# Antibody Fv variants against NAD(P)H-quinone oxidoreductase subunit O

The target was NAD(P)H-quinone oxidoreductase subunit O from Synechococcus elongatus.

Target sequence: MAAALKKGSLVRAIAEQLQGSVELLASDGRIPSYVLETNGEILDIKGDYALVRFSRPTPNVWLRLDQLQSAA

Starting Fv, with heavy (HC) and light (LC) chains each numbered sequentially: VH: QVQLVQSGAEVKKPGASVKVSCKASGYTFTSSLINWMRQAPGQGLEWMGWIAPYNGLQTYADKFQGRVTFTLDTSISTAYMELSRLRSDDTAVYYCARVFPIDDEDIYLTDIWGQGTLVTVSS VL: DVVMTQSPLSLPVTLGQPASISCRSSQSLSDGEGFSYLHWYLQKPGQSPQLLIYLASNRFSGVPDRFSGSGSGTDFTLKISRVEAEDVGVYYCMQAFQLPKTFGQGTKLEIK

Computed backbone of the complex, before any changes:
């Protein structure tokens, strides 16, 4: 059962599920490699997607909830 | 040839709504994201938000939240922007623009803009 | 919101002379890998904007090599080595590091 991810949840991206993802188009740039290496915080959820802010300086990104796992 | 073709100019009264269309051709509509921007006469550009044709995900700039709605008709490769409760300071040229990957580099850029749609709000 | 400040706002230039446009952001646009999410657009009279420079320093396809971008973090510069008549228009920097995406006020380049 997927964890109940919500605004404020600490999450980590699941690397193999991000490769070639159309969701990367939303970044209007590039997703740094350390998006996969650090935890992020969910800022908002819309449908199957979460807006995530990572602790290192990164663009905020929309990722599918199934591309994320709880880091708590 | 990649193109975004927008609907024609509109004149509206304060309090009305306007819906601008943006028809894409020359590429796979669902493989891109559509930004919406506007530009008041003689002024700079302002980002309004974006919508992803692949899944319908949308984000609005806070300034427009509650007044703007982005929608899609993927069967005709068309995005729409509707702005309600129009005010005279909503007079602007409205643009759609796609975000698309360049060359296999995994870089995504707003590279193609529509021709713009003038919306005039006057009493 | 990230505030983007351009200078000058009006830039009259003699044909064949260099031009330089500054763009400053209210916060860093750099990721931890050294990429700055700053793009430059040109809006020629009566046209929609066109992309010139992406990620601070990369020329977009079809853009003449007289255009160059530099800078990182908060301070960015667009340079035109020799201005041509077709370069007339309004130049905008835009940041895509943080939503909402924001533009500078624009720099109107004119031939004097």
């Amino acid at each position: 059962m997927a964890a109940a991810l919500k605004k404020g949840s600490l999450v980590r991206a699941i690397a193999e599920q991000l490769q070639g993802s159309v969701e990367l188009l939303a970044s209007d740039g590039r997703i740094p490699s350390y998006v996969l290496e650090t935890n992020g915080e969910i800022l908002d959820i819309k449908g199957d997607y979460a807006l995530v802010r990572f602790s290192r300086p990164t663009p905020n990104v929309w990722l599918r909830l199934d591309q994320l796992q709880s880091a708590a | 040839q990649v193109q975004l073709v927008q609907s024609g100019a509109e004149v509206k009264k304060p309090g009305a709504s306007v819906k601008v269309s943006c028809k894409a051709s020359g590429y796979t509509f669902t493989s891109s994201l559509i930004n919406w921007m506007r530009q008041a006469p003689g002024q700079g550009l302002e980002w309004m938000g974006w919508i992803a044709p692949y899944n319908g995900l949308q984000t609005y700039a806070d300034k427009f939240q509650g007044r703007v709605t982005f929608t899609l008709d993927t069967s005709i490769s068309t995005a729409y922007m509707e702005l309600s409760r129009l005010r005279s300071d909503d007079t602007a040229v409205y643009y759609c623009a796609r975000v698309f990957p360049i060359d296999d580099e995994d870089i995504y850029l707003t590279d193609i803009w529509g021709q713009g749609t003038l919306v005039t709000v006057s009493s | 919101d990230v505030v983007m400040t351009q200078s000058p706002l009006s830039l009259p230039v003699t044909l064949g002379q260099p031009a330089s446009i500054s763009c400053r952001s209210s916060q860093s646009l750099s990721d931890g890998e050294g990429f700055s999410y700053l793009h430059w657009y040109l809006q020629k009279p009566g046209q929609s904007p066109q992309l010139l420079i992406y990620l601070a320093s990369n020329r977009f396809s079809g853009v003449p090599d007289r255009f160059s971008g530099s800078g990182s973090g908060t301070d960015f510069t667009l340079k035109i080595s020799r201005v041509e008549a077709e370069d007339v228009g309004v130049y905008y920097c835009m940041q895509a590091f943080q939503l909402p995406k924001t533009f500078g006020q624009g720099t109107k380049l004119e031939i004097k």

All structures and changes in binding described here were computed, not measured.

## The heavy-chain loops and their light-chain neighbours

Round 1 combined HC S31->E, T59->I, F100->N and P101->H, and their predicted effect was to strengthen binding. The start had no reliable placement on the target, whereas this variant settled with HC I59 against target W62, a reasonable pairing of aliphatic and aromatic side chains. HC E31 and H101 only grazed target L25, and HC N100 made no lasting contact. No substitution could be credited alone, and all four were carried forward as the working design.

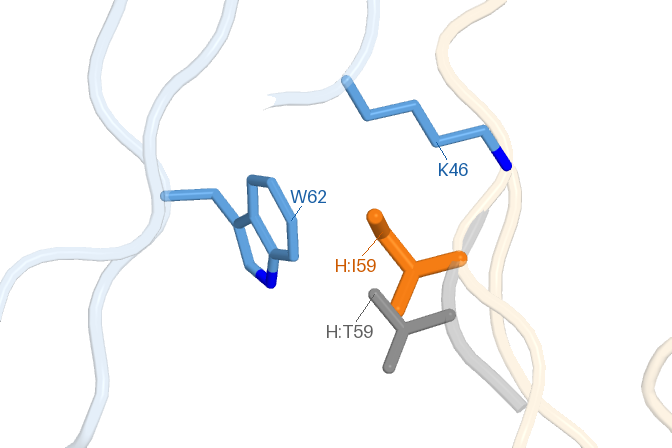
HC T59->I near target K46 and W62, with the old side chain gray, the new one orange and target residues blue. The close-ups each come from a single predicted structure, whose polar contacts are dashed; the description keeps to bonds found in a majority of the models.

In round 2, introducing HC I59->W, HC Y108->V and LC F97->I impaired modelled binding. HC Y108 had rested on target L24 and L25, LC F97 along target P57 to P59, and HC I59 on target W62. The variant could not be placed reliably, so lost aromatic surface and crowding by tryptophan were only possible causes. The working design stood.

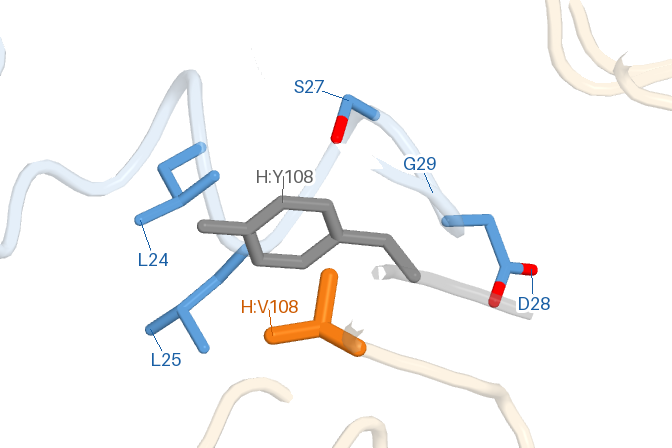
HC Y108->V beside target L24, L25 and G29.

Under round 3's HC I59->E, HC T110->H, LC S30->M and LC G32->M, predicted affinity went down sharply. HC T110 had hydrogen-bonded to target D28, and the LC G32 backbone to target Y34, R56 and P57. No dependable complex emerged. Larger side chains may have disturbed those bonds, and glutamate probably suited target W62 less than isoleucine had. Nothing was kept.

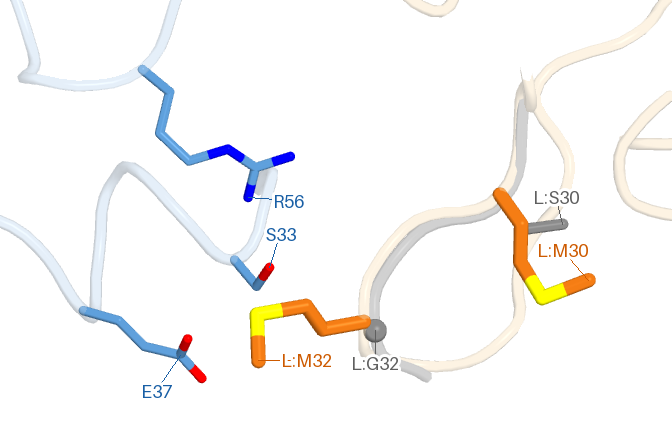
LC G32->M and S30->M near target S33, E37 and R56, with the old binder laid onto the new pose.

In round 4, HC N55->K with I59->V was expected to lower affinity. HC N55 had lain against target Y49 and hydrogen-bonded to it, but the longer lysine scarcely met the ring. Valine still reached target W62. Elsewhere, HC L57 gained contact with that tryptophan while HC Y108 lost target L24. The missing hydrogen bond was a plausible contributor, and the pair was dropped.

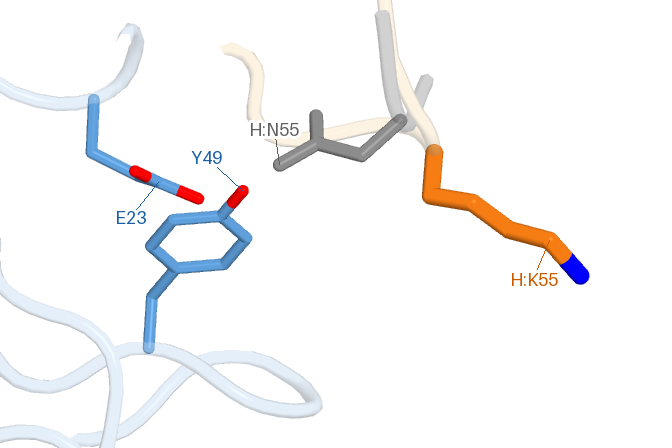
HC N55->K beside target E23 and Y49.

What HC Y54->A, HC Y108->F and LC G32->A did in round 5 was strengthen predicted binding. HC A54 still met target V22, and HC F108 kept the contacts with target L24, L25 and G29. LC A32 gave up glycine's backbone bonds to target R56 and P57, but retained the one to Y34 and now nestled against that residue, perhaps helped by its methyl group. All three entered the working design.

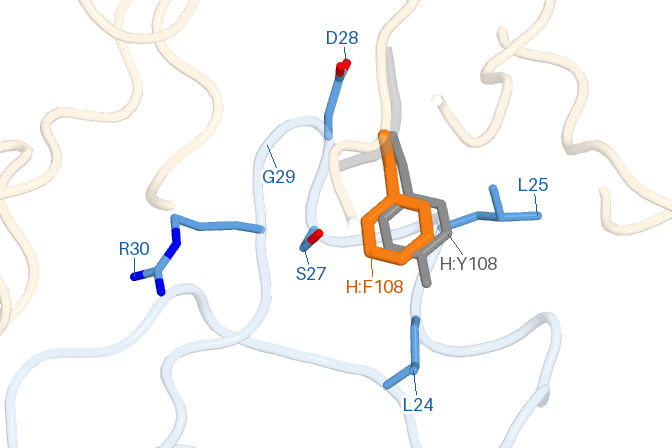
HC Y108->F among target L24, L25 and S27 to R30.

## Around target V22, L25 and R30

Introduced in round 6, HC V99->M and LC D31->W severely impaired computed binding. HC V99 had sat against target L25, while LC D31 had formed a salt bridge with target R30 and touched P32. The new placement was uncertain, but tryptophan could not have replaced the charge, and methionine may have been too long. Both were discarded.

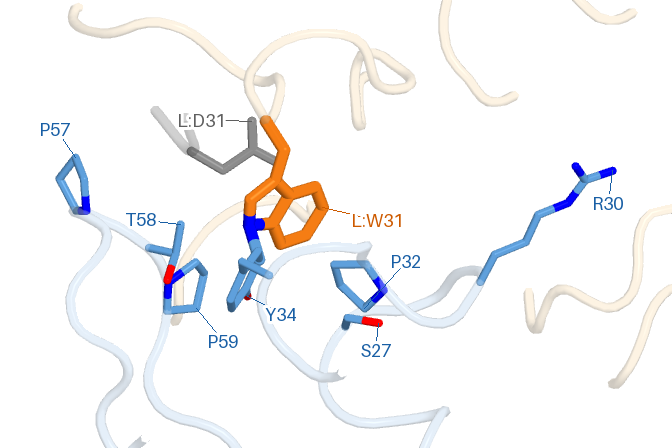
LC D31->W near target R30, P32, Y34 and P57.

Under HC L57->F, HC D106->H, LC F35->D and LC F97->S in round 7, modelled affinity fell. LC S97 lost phenylalanine's cover of target P57 to P59 and its backbone bond with N60. LC D35 formed a salt bridge with target R30, but LC D31 and E33 lost theirs, suggesting competition for the arginine. HC F57 extended its reach from target Y49 to K46 and W62, and HC position 106 stayed marginal. The set was not retained.

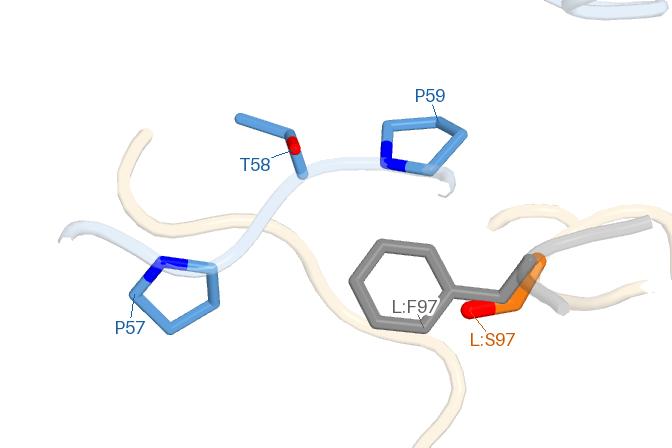
LC F97->S beside target P57, T58 and P59.

In round 8, HC A52->L with F108->Y was expected to raise affinity greatly. HC A52 had made no stable contact, whereas leucine reached target V22, plausibly filling a hydrophobic gap beside the helix. HC Y108 made the same contacts as phenylalanine, so any benefit from its hydroxyl went unexplained. HC V99 also gained contact with target D28, and LC L99 with target N60. This became the working design.

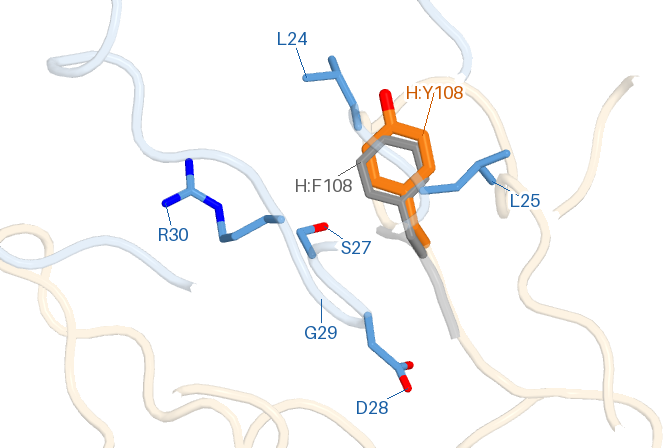
HC F108->Y among target L24, L25 and S27 to R30.

## CDR-H2 and CDR-L1

Round 9 made HC Q58->K, HC I59->T, LC A32->S and LC E33->D, which left predicted binding about as it was. The backbone bond from HC position 58 moved from target K46 to W62, and HC T59 met target V61 instead of W62. LC S32 exchanged target Y34 for hydrogen bonds to S33 and E37. The shorter LC D33 kept the salt bridge with target R30 but lost P32 and Y34. Gains and losses apparently balanced, and the working design was unchanged.

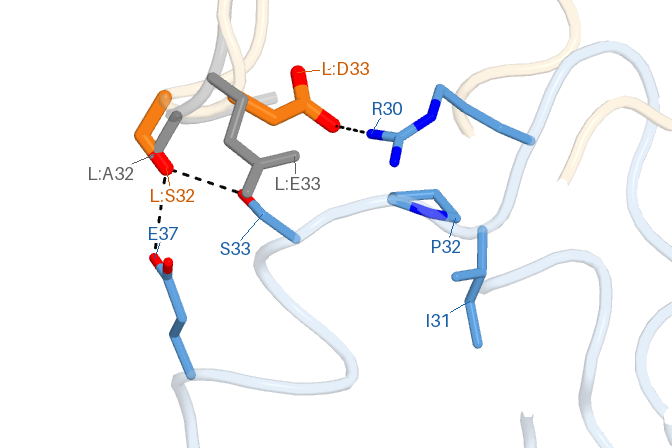
LC E33->D and A32->S near target R30, S33 and E37, with the old binder laid onto the new pose.

When introduced in round 10, HC A54->Y, HC N55->S and LC A32->G impaired modelled binding. Serine kept the hydrogen bond to target Y49 but not to E23, and glycine held target Y34 through its backbone only. HC Y54 touched target V22 as alanine had, while HC L52 lost that contact, perhaps displaced by the ring. None was adopted.

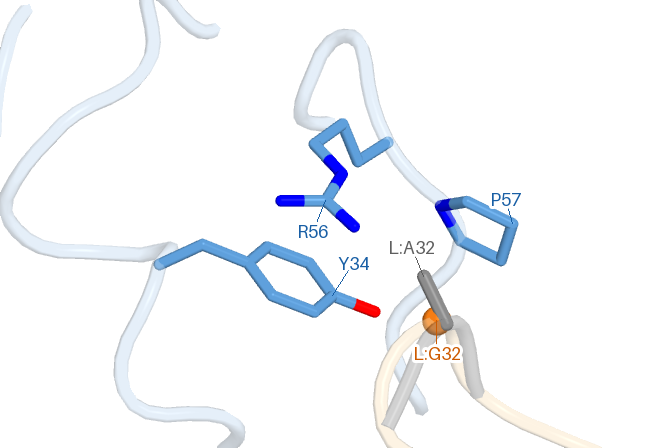
LC A32->G near target Y34, R56 and P57.

Under HC N55->S, HC V99->T and LC A32->G in round 11, computed affinity went down. Serine again missed target E23, and threonine retained target L25 but not D28. Glycine left target Y34 and merely brushed R56, although the LC D31 backbone picked up a bond to that tyrosine. Each substituted site lost something, so the cause could not be narrowed further. The variant was set aside.

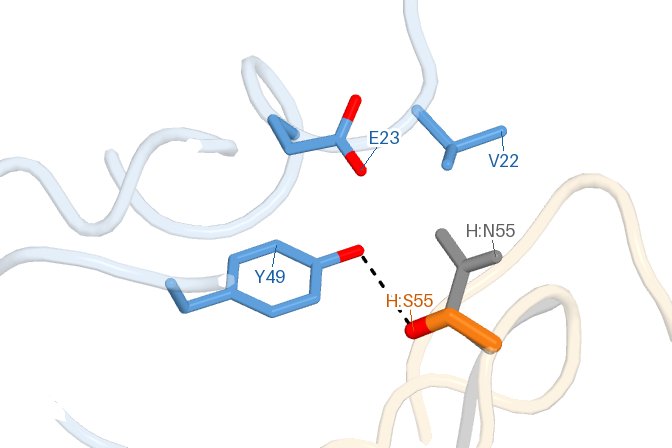
HC N55->S beside target V22, E23 and Y49.

In round 12, HC E31->S with LC E33->D was expected to lower affinity greatly. LC E33 had bridged to target R30, hydrogen-bonded to S33 and lain against P32 and Y34, while HC E31 had only skimmed target L25. No trustworthy complex resulted. Shortening the light-chain acid may have strained its contacts, but round 9 had tolerated that change, so the surrounding residues or HC E31 probably mattered too. Neither substitution was kept.

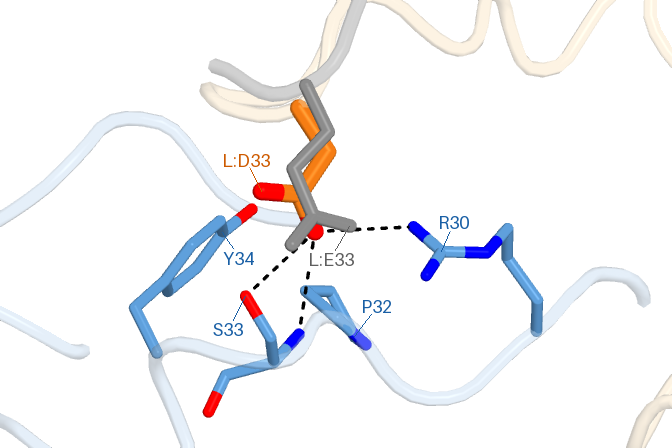
LC E33->D beside target R30, P32, S33 and Y34.

## Contacts with target N60, V22 and Y34

The predicted effect of round 13's HC Q58->T, HC N100->H, LC A56->V and LC L99->A was to weaken binding markedly. LC L99 had leaned on target N60 and bonded to it through the backbone. Alanine did neither, and LC F97 lost its own bond to that residue, suggesting that leucine helped seat CDR-L3. HC T58 lost the backbone bond to target K46, while the other two sites remained peripheral. The working design stood.

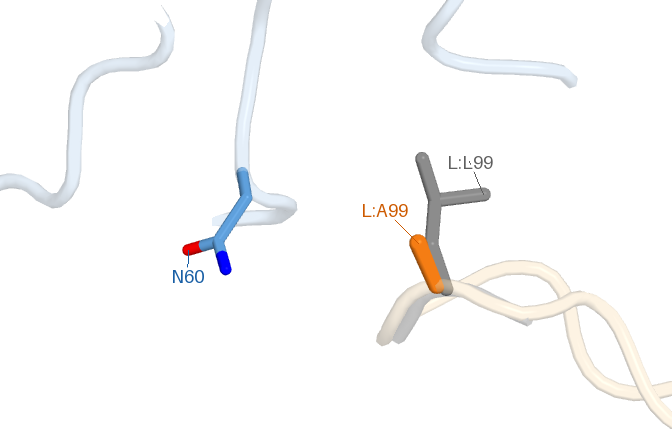
LC L99->A beside target N60.

Introducing HC A54->Y and LC A32->G in round 14 strongly impaired modelled binding. As in round 10, HC Y54 met target V22 while HC L52 lost it. Glycine left target Y34 for a backbone bond to R56, and HC N55 lost target E23. At least one of the alanines therefore seemed valuable, and both stayed. The contacts did not explain why round 10, which also carried HC N55->S, had suffered less.

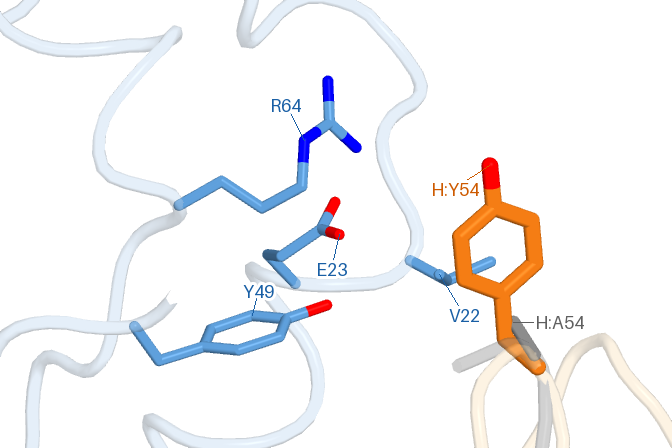
HC A54->Y near target V22, E23, Y49 and R64.

Under HC E31->V, LC A32->E and LC H39->Y in round 15, predicted affinity dropped steeply. Locally the changes looked favorable: LC E32 added a salt bridge with target R56, and LC Y39 bonded to the backbone of target G29 as well as D28. HC V31 remained marginal. However, HC L52 and A54 both lost target V22, and HC L33 lost target A26. The larger light-chain residues may have shifted the target's helix away from these hydrophobic partners. All three were dropped.

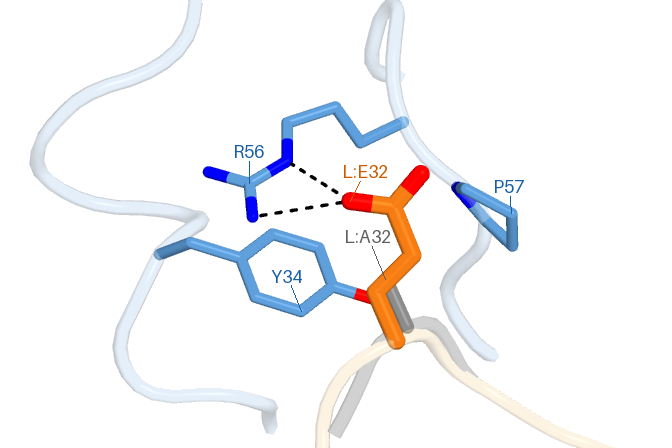
LC A32->E beside target Y34, R56 and P57.

In round 16, HC L52->A, HC I59->T, LC A32->S and LC E33->D were expected to lower affinity substantially. The original residues had engaged target V22, W62, Y34 and R30, respectively, and the variant found no convincing placement. It differed from the tolerated round 9 variant only in having HC A52 and retaining HC Q58, which pointed toward the missing leucine without isolating it. Nothing was carried forward.

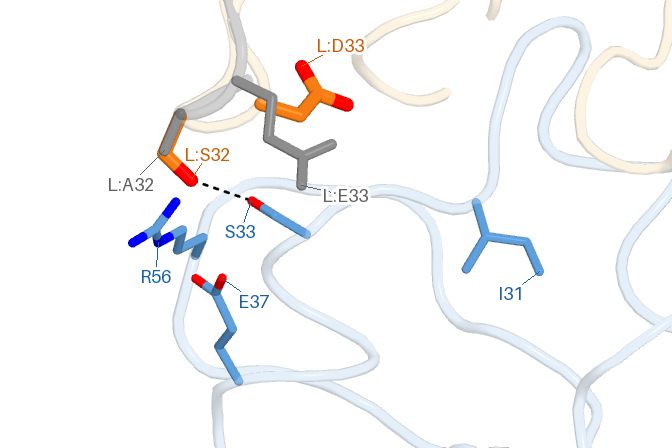
LC E33->D and A32->S near target S33, E37 and R56, with the old binder laid onto the new pose.

What HC I59->T, HC Y108->F, LC S30->V and LC L99->G did in round 17 was weaken computed binding severely. HC I59 had contacted target W62, HC Y108 target L24 and L25, and LC L99 target N60, while LC S30 had hardly reached target P57. The new complex was too uncertain to interpret, though a loosened CDR-L3 would have agreed with round 13. The set was rejected.

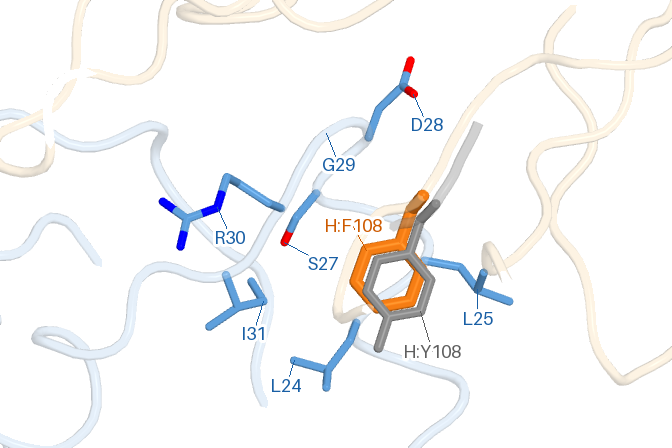
HC Y108->F near target L24, L25 and S27 to I31.

## The whole interface

The best design overall came from round 8, with a confidently modelled interface and far better predicted binding than the start. It carried HC S31->E, A52->L, Y54->A, T59->I, F100->N and P101->H, together with LC G32->A.

Final sequence: VH: QVQLVQSGAEVKKPGASVKVSCKASGYTFTESLINWMRQAPGQGLEWMGWILPANGLQIYADKFQGRVTFTLDTSISTAYMELSRLRSDDTAVYYCARVNHIDDEDIYLTDIWGQGTLVTVSS VL: DVVMTQSPLSLPVTLGQPASISCRSSQSLSDAEGFSYLHWYLQKPGQSPQLLIYLASNRFSGVPDRFSGSGSGTDFTLKISRVEAEDVGVYYCMQAFQLPKTFGQGTKLEIK

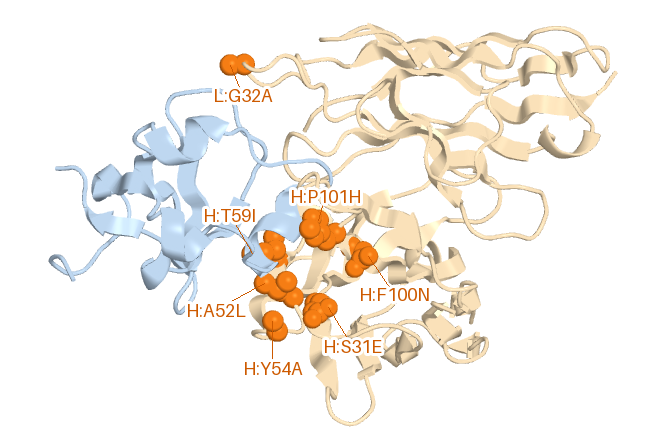
The final complex, with the target pale blue, the binder pale orange and side chains that differ from the start as orange spheres.

The predictions favored hydrophobic cover for the target's V22 to A26 stretch, supplied by HC L52, a small HC A54, and HC L33, W50, V99 and Y108. Nearby, they favored nonpolar HC L57 and I59 against target W62, with a short amide, HC N55, bonding to target E23 and Y49.

Along target D28 to Y34, the favored partners were more polar. HC T110 and LC H39 hydrogen-bonded to target D28, LC K101 paired with its charge, and acidic LC D31 and E33 met target R30 alongside aromatic LC F35 and Y37. A compact LC A32 suited target Y34, while target P57 to N60 was best served by large hydrophobic residues, LC F97 and L99.

Because substitutions always came in groups, these preferences remained inferences. The predictions argued against bulk at LC 32, another acid at LC 35, shrinking LC F97 or L99, and combinations that pulled HC L52 off target V22, even when they added polar contacts elsewhere.